Engineer: What is the target, and where does the binder sit?

Analyst: It is a DUF3846 domain-containing protein from Rhodococcus, possibly a single domain of it. The site spans two helical stretches with exposed hydrophobic side chains, bordered by loops carrying acidic residues. A 73-residue minibinder meets it with helices 1 and 3. All structures and binding effects here are computed, with none measured.

Engineer: The target sequence is: MGNMMKAYVIHSNGQIEALDLADGATEALHLAVSEDIDEIPFTSDARFLVDPWAKFKALNPNTVANEIYRALGPDLVEGDYMAGAVAIVGISDTGLWTDVPSWVEMVLAVPDPSLE

The starting binder is: MSEAGRRRKRRERRRRLLERIIERYANVLIELGREEVADDLTRRFLAAIDANDLEAILAVMNEFMEAIREAAQ

A model of the two together, with the target as the first chain:
């Protein structure tokens, strides 16, 4: 258990999955999203990770991810959308992936486990 | 669609999303016995939304999460 980086995966069925990524190991992100992933801008402190080939694979549109991105992120090219599973990670001042910001948990409606 | 139309549509999407978030997390705080905190944060959150100030919106969301964590201790 080295340093852990928290990320969230939004599945196209609306399920939210939390990932703990050890020491920069990104295997879990590739398993959850895609072998190839693109990082796209979102907010000043967070980024979306997407499958650039999702439409070619005929994966389902990700309604939850698109709603969040359209509300809080930069404008998408007209008619563009995200499909398949996507992830949200934090981003540092130097462009490195970091812990997802705590406000992301609210947007994703992920309950605090301590409330159970 | 024009640039002005796209900005209005974004503002409306933002508001719809954030109002759902307010309802959910204010209710969590109320159930934890922190109704006064929930009322204060809701008022400040709505003000940030009305101002369309993304940085202020995200800051109040962080305060919601901190308040929930504190109440759950």
């Amino acid at each position: 258990m080295g340093n852990m980086m928290k990320a969230y995966v939004i599945h196209s069925n609306g399920q939210i999955e939390a990932l703990d990524l050890a020491d920069g190991a990104t295997e879990a992100l590739h398993l959850a999203v895609s072998e190839d992933i693109d990082e796209i801008p979102f907010t000043s402190d967070a980024r979306f990770l997407v499958d650039p080939w999702a439409k070619f694979k005929a994966l389902n549109p990700n309604t939850v991810a698109n709603e969040i991105y359209r509300a809080l992120g930069p404008d998408l090219v007209e008619g563009d959308y995200m499909a398949g599973a996507v992830a949200i990670v934090g981003i540092s001042d130097t462009g490195l992936w970091t812990d997802v910001p705590s406000w992301v948990e609210m947007v994703l409606a992920v309950p605090d486990p301590s409330l159970e | 669609m024009s640039e002005a139309g796209r900005r209005r549509k974004r503002r409306e999407r933002r508001r719809r999303l954030l109002e759902r978030i307010i309802e959910r997390y204010a209710n969590v705080l109320i159930e934890l016995g922190r109704e006064e905190v929930a009322d204060d944060l809701t008022r400040r959150f709505l003000a940030a939304i009305d101002a369309n100030d993304l940085e202020a919106i995200l800051a109040v969301m962080n305060e919601f999460m901190e308040a929930i964590r504190e109440a759950a201790q």

Each design mutates the template, meaning the best design so far. What does Arg14 to Thr do in helix 1?

Analyst: It is predicted to be damaging. Threonine keeps arginine's hydrogen bond to the backbone of target Ala71 and also rests against that residue. Elsewhere, binder Arg24 loses its bond to the target's Ala109 backbone, but the contacts give no clear cause.

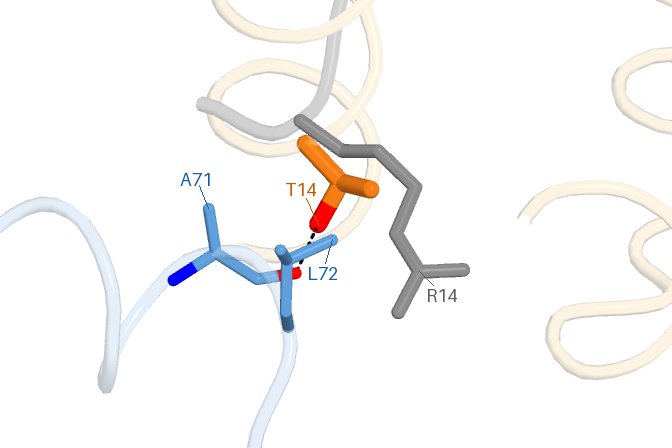
Arg14 to Thr near target Ala71 and Leu72, with the old side chain gray, the new one orange and target residues blue. Each close-up shows one of several predicted models, with close polar atoms joined by dashes; a bond that most other predictions lack is treated as absent in the text.

Engineer: And Leu58 to Ala, in helix 3?

Analyst: Predicted affinity is far lower. Leucine lies against target Trp103, whereas the alanine design has no reliable bound arrangement. A methyl group is probably too small to cover the indole ring.

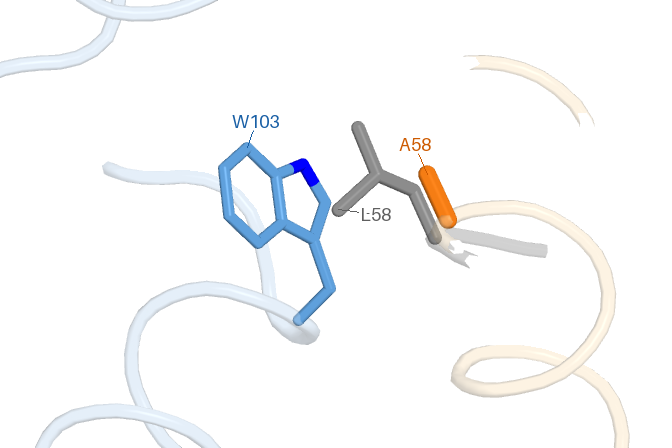
Leu58 to Ala beside target Trp103.

Engineer: What about Leu54 to Tyr, one turn earlier?

Analyst: That is predicted to be severely damaging. Leucine contacts target Leu72, and with tyrosine the binder cannot be placed with confidence. The larger, polar-tipped ring may not fit there.

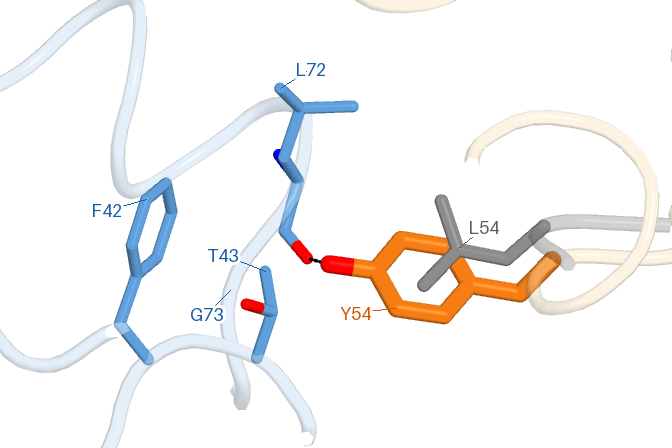
Leu54 to Tyr with target Phe42, Thr43, Leu72 and Gly73.

Engineer: Suppose Leu17 to Val, in helix 1, comes with Leu54 to Pro?

Analyst: The pair lowers predicted affinity. Valine retains target Ala71 but no longer reaches Leu72, and proline gives up Leu72 too, although binder Met61 picks it up. Shorter reach or a strained helix could be responsible, and the two mutations cannot be separated.

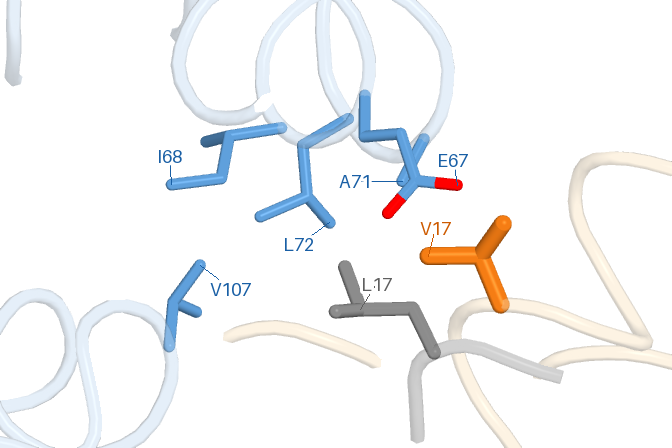
Leu17 to Val among target Ile68, Ala71, Leu72 and Val107.

Engineer: How do Arg13 to Glu and Arg14 to Thr fare together?

Analyst: They are predicted to be very damaging. In the template, these arginines meet target Arg70 and the Ala71 backbone respectively, but the new design yields no trustworthy complex. Thr14 alone costs less, which suggests that glutamate adds to the harm.

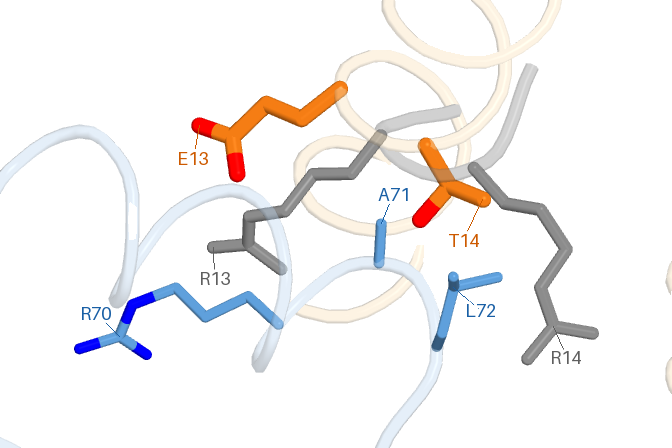
Arg13 to Glu and Arg14 to Thr near target Arg70, Ala71 and Leu72.

Engineer: What happens with Arg10 to Lys, also in helix 1?

Analyst: Predicted affinity is much higher, and this becomes the template. Like arginine, lysine hydrogen-bonds to the backbone of target Gly73 and forms a salt bridge with Asp75. Binder Leu17 gains target Val107, while binder Arg24 loses its bond to Ala109. The compact amine may suit this loop better, though the contacts hardly explain so large an effect.

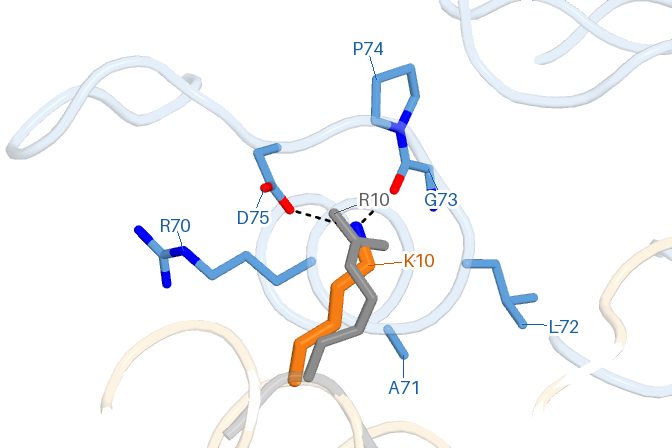
Arg10 to Lys alongside target Arg70 through Asp75.

Engineer: And Tyr25 to Ala, further along that helix?

Analyst: It is predicted to be advantageous, so Ala25 joins Lys10 in the template. Alanine still touches target Met106, and the binder shifts. Its Asn62 engages target Trp103 and its Arg69 pairs with target Glu105, while its Leu17 leaves Val107 and its Arg20 leaves Val110 and Asp112. Removing the ring may let helix 3 settle more favorably.

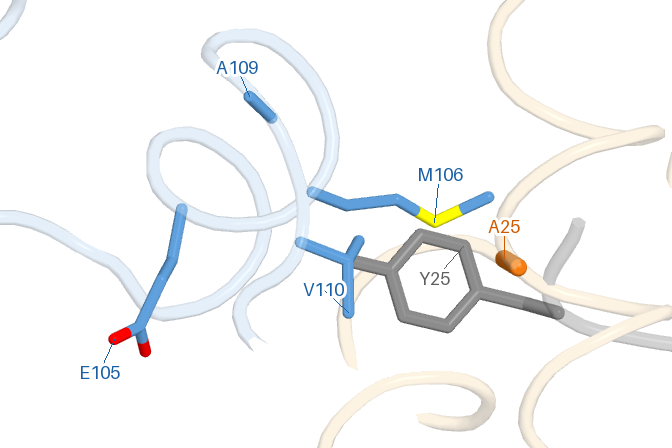
Tyr25 to Ala with target Glu105, Met106, Ala109 and Val110.

Engineer: What does Asn62 to His do in helix 3?

Analyst: Predicted affinity is sharply lower. Asparagine lies against target Trp103 and bonds to its backbone, whereas histidine bonds to Ser102 instead. Binder Arg69 loses its salt bridge, although Arg24 regains target Ala109. The ring may be too bulky for this spot.

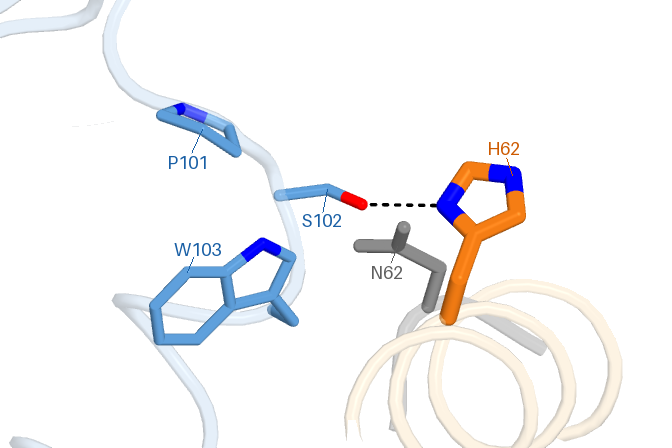
Asn62 to His near target Pro101, Ser102 and Trp103.

Engineer: How about the binder's Ile68 to Val, in the same helix?

Analyst: The mutation is predicted to be damaging. Neither side chain holds a consistent contact with the target, and binder Ala72 gains one with target Ser114, so the interface leaves this result unexplained.

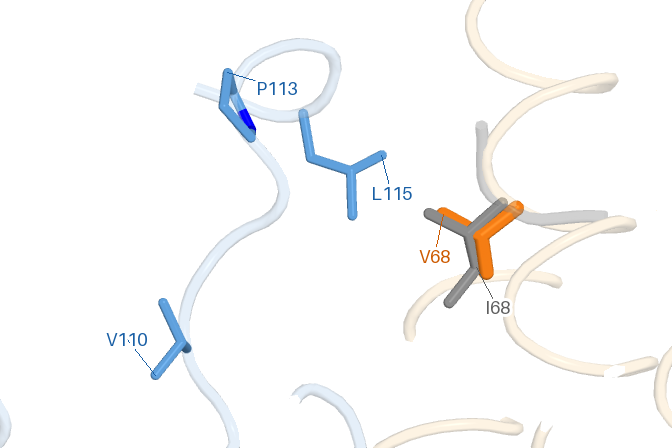
Binder Ile68 to Val with target Val110, Pro113 and Leu115.

Engineer: What comes of Leu58 to Arg?

Analyst: Lower predicted affinity. Arginine keeps leucine's contacts with target Thr43 and Trp103, adding a hydrogen bond to Ser44 and a salt bridge with Asp45. However, binder Glu55 loses its own bond to Ser44. The new polar contacts may not repay the cost of partly burying a charge.

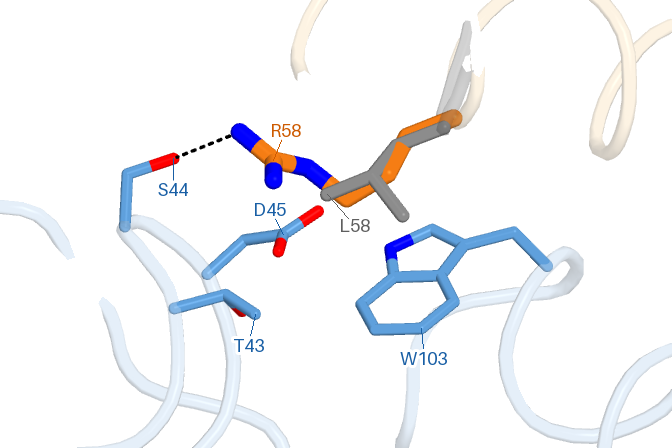
Leu58 to Arg among target Thr43, Ser44, Asp45 and Trp103.

Engineer: And Ile21 to Met, in helix 1?

Analyst: It is predicted to be strongly damaging. Both side chains sit against target Met106 and Val107, so the contacts do not show why. Ordering the more flexible methionine could be part of the cost.

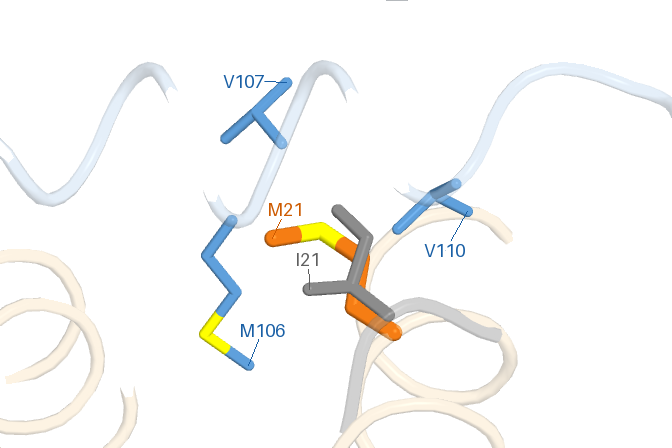
Ile21 to Met beside target Met106, Val107 and Val110.

Engineer: What is the effect of Lys10 to Ile?

Analyst: This design has far lower predicted affinity. Isoleucine's side chain can neither bond to target Gly73 nor pair with Asp75. The binder moves, its Arg13 leaving target Arg70 and its Leu17 leaving Ala71 and Leu72. Lysine seems to anchor this end of the helix.

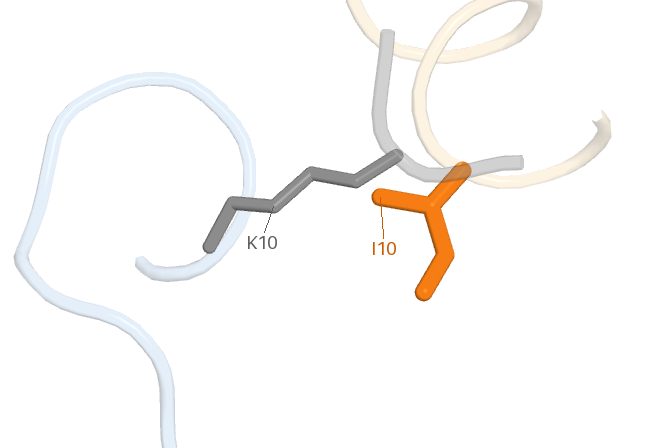
Lys10 to Ile, with the old binder superimposed on the new pose.

Engineer: How does Leu58 to His compare with the template?

Analyst: Histidine is predicted to be highly damaging. It touches target Thr43 and Trp103 as leucine does, but binder Glu55 again loses Ser44. Taken with alanine and arginine, this suggests that the position needs both leucine's size and its nonpolar character.

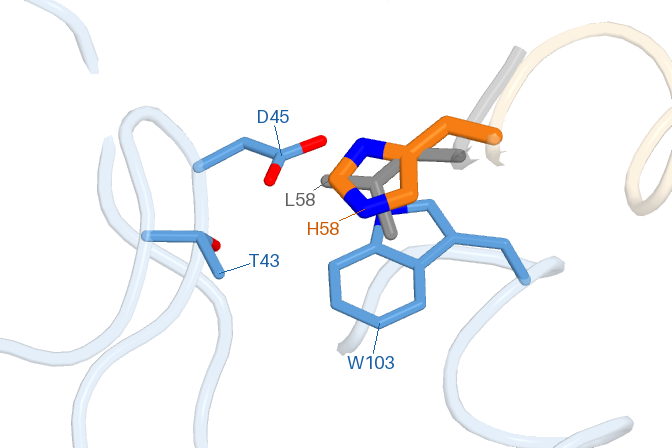
Leu58 to His with target Thr43, Asp45 and Trp103.

Engineer: What about Lys10 to Arg, now that Ala25 is present?

Analyst: Predicted affinity is much lower. Arginine keeps the salt bridge with target Asp75 but misses the Gly73 backbone, and new contacts with target Val110 and Asp112 elsewhere do not compensate. Arginine makes that backbone bond in the starting design and still trails lysine, so its loss is probably only part of the reason.

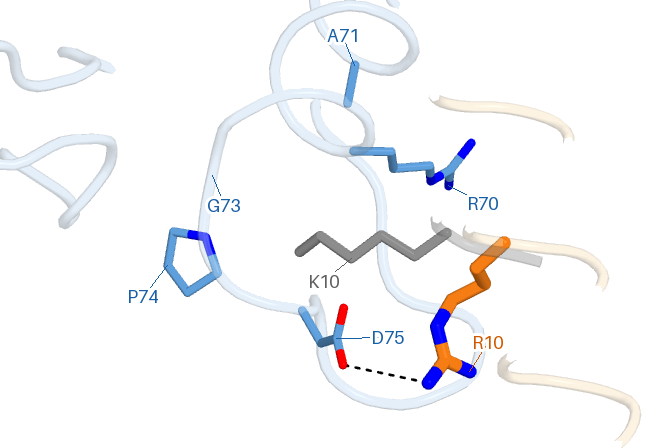
Lys10 to Arg near target Gly73, Pro74 and Asp75.

Engineer: And Glu55 to Asn, in helix 3?

Analyst: That is predicted to be damaging. Glutamate hydrogen-bonds to target Ser44, which asparagine only grazes, and the bridge from binder Arg69 to target Glu105 disappears. The shorter, neutral side chain presumably makes a poorer partner for the serine hydroxyl.

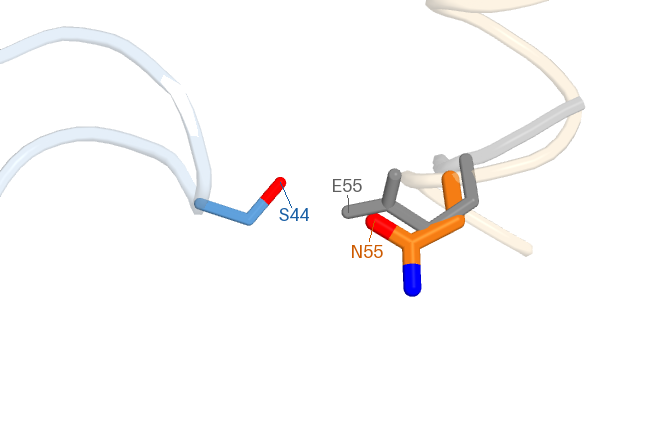
Glu55 to Asn beside target Ser44.

Engineer: What does Leu17 to Phe do?

Analyst: It lowers predicted affinity. Both residues contact target Ile68 and Ala71, but phenylalanine trades Leu72 for Glu67 and Val107. Valine also misses Leu72, so reaching that residue may be what favors leucine.

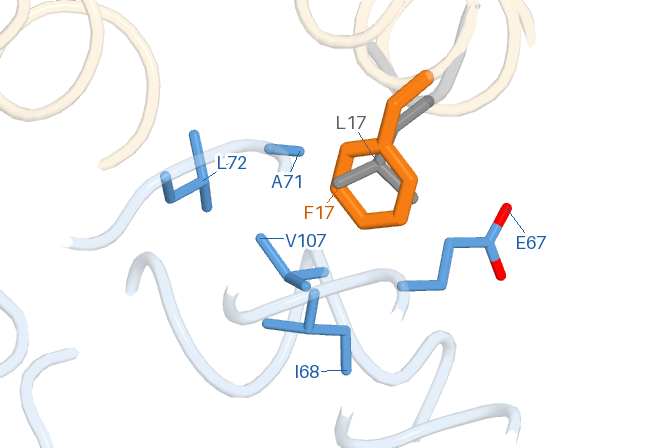
Leu17 to Phe among target Glu67, Ile68, Ala71, Leu72 and Val107.

Engineer: How about Met61 to Phe, in helix 3?

Analyst: The change is predicted to be damaging. The ring keeps methionine's contacts with target Trp103, Met106 and Val107. Binder Leu18 gains target Leu72 and binder Ile22 gains Met106, but binder Leu17 loses Ala71 and Leu72. The rigid ring may upset the neighboring packing.

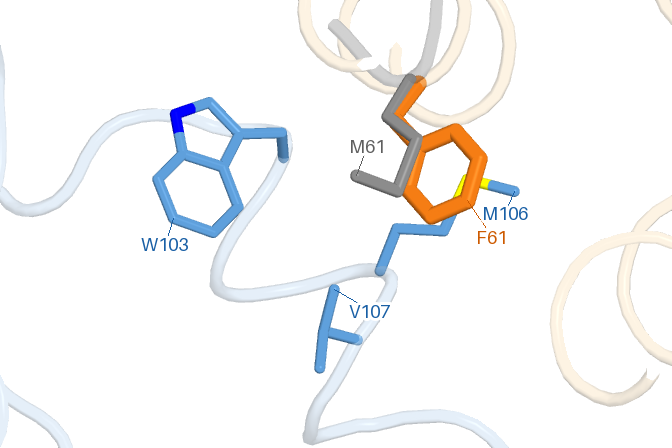
Met61 to Phe with target Trp103, Met106 and Val107.

Engineer: Suppose Ile21 to Pro comes with Asn62 to Thr?

Analyst: Together they are predicted to be advantageous, and both enter the template. Proline keeps target Met106 but drops Val107, while threonine only brushes Ser102 and Trp103, without asparagine's backbone bond. Binder Leu17 now reaches Val107 and binder Ile22 reaches Met106. Binder Arg20, Ala25 and Met61 lose their hold on target Glu67, Met106 and Val107, respectively. Proline usually disrupts helices and might reshape the packing here, but neither mutation can be credited alone.

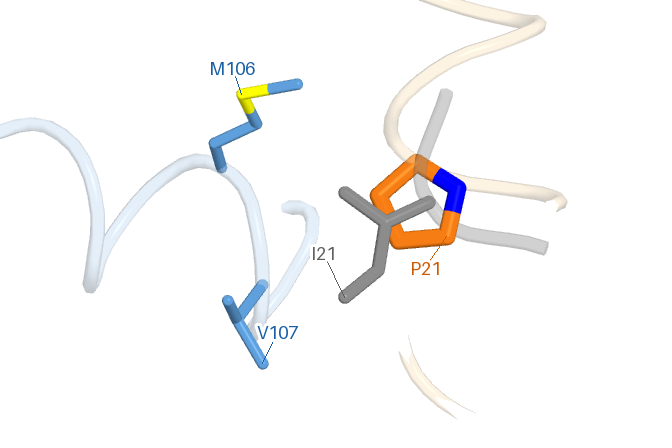
Ile21 to Pro beside target Met106 and Val107.

Engineer: And Arg14 to Thr with Ala25 to Ser?

Analyst: Predicted affinity is lower. Threonine keeps the bond to the target's Ala71 backbone but loses arginine's packing there, and serine, like alanine, only skims Met106. Binder Lys10 exchanges a bond to the target's Arg70 backbone for packing against Arg70 and Ala71. The result fits the earlier Thr14 designs, though serine may contribute.

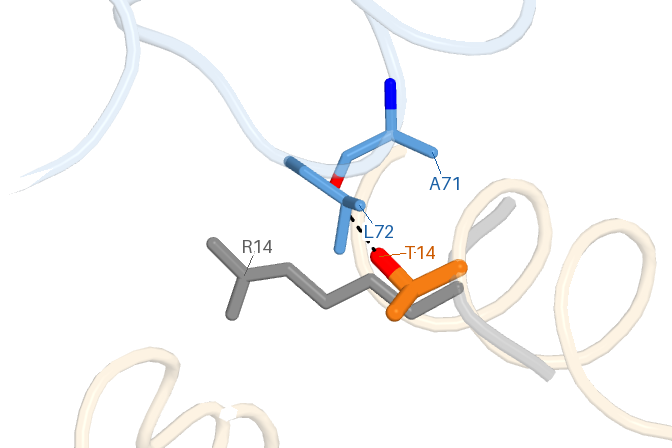
Arg14 to Thr near target Ala71 and Leu72.

Engineer: Which design is best overall?

Analyst: The one carrying Arg10 to Lys, Tyr25 to Ala, Ile21 to Pro and Asn62 to Thr. Its predicted affinity is far higher than the starting binder's, and its interface is modelled with confidence.

Its sequence is: MSEAGRRRKKRERRRRLLERPIERAANVLIELGREEVADDLTRRFLAAIDANDLEAILAVMTEFMEAIREAAQ

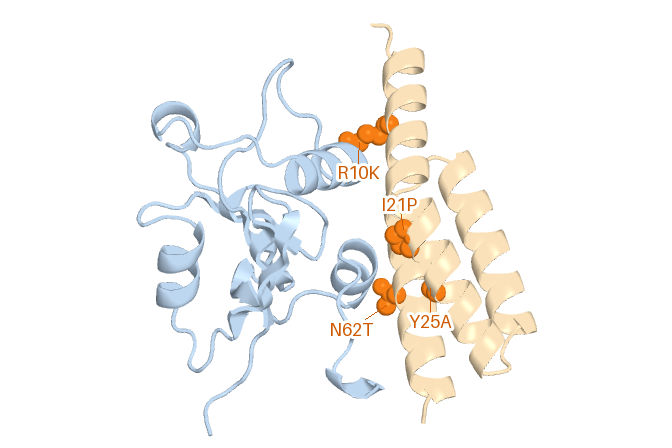
The whole complex, with the target pale blue, the binder pale orange and side chains that differ from the start as orange spheres.

Engineer: So what does this target want from a binder?

Analyst: The predictions favor a hydrophobic center with polar anchors at its edges. Binder Leu17 and Leu54 cover the patch around target Leu72, while binder Leu58 and Met61 cover Trp103. Target Met106 is surrounded by binder Pro21, Ile22, Met61, Phe64 and Met65. At the edges, the preferred binder residues are Lys10 for target Gly73 and Asp75, Arg14 for Ala71, and Glu55 for Ser44. Alanine is favored over tyrosine at binder position 25, and Pro21 and Thr62 are supported only as a pair.

On the binder, the predictions argue against aromatic rings at 17, 54, 61 and 62, small or polar replacements at 58, methionine at 21, and arginine or isoleucine at 10. They also disfavor the shorter side chains tried at 14, 55 and 68. Extra contacts alone do not ensure higher predicted affinity, and a side chain's fit with its neighbors appears to matter more.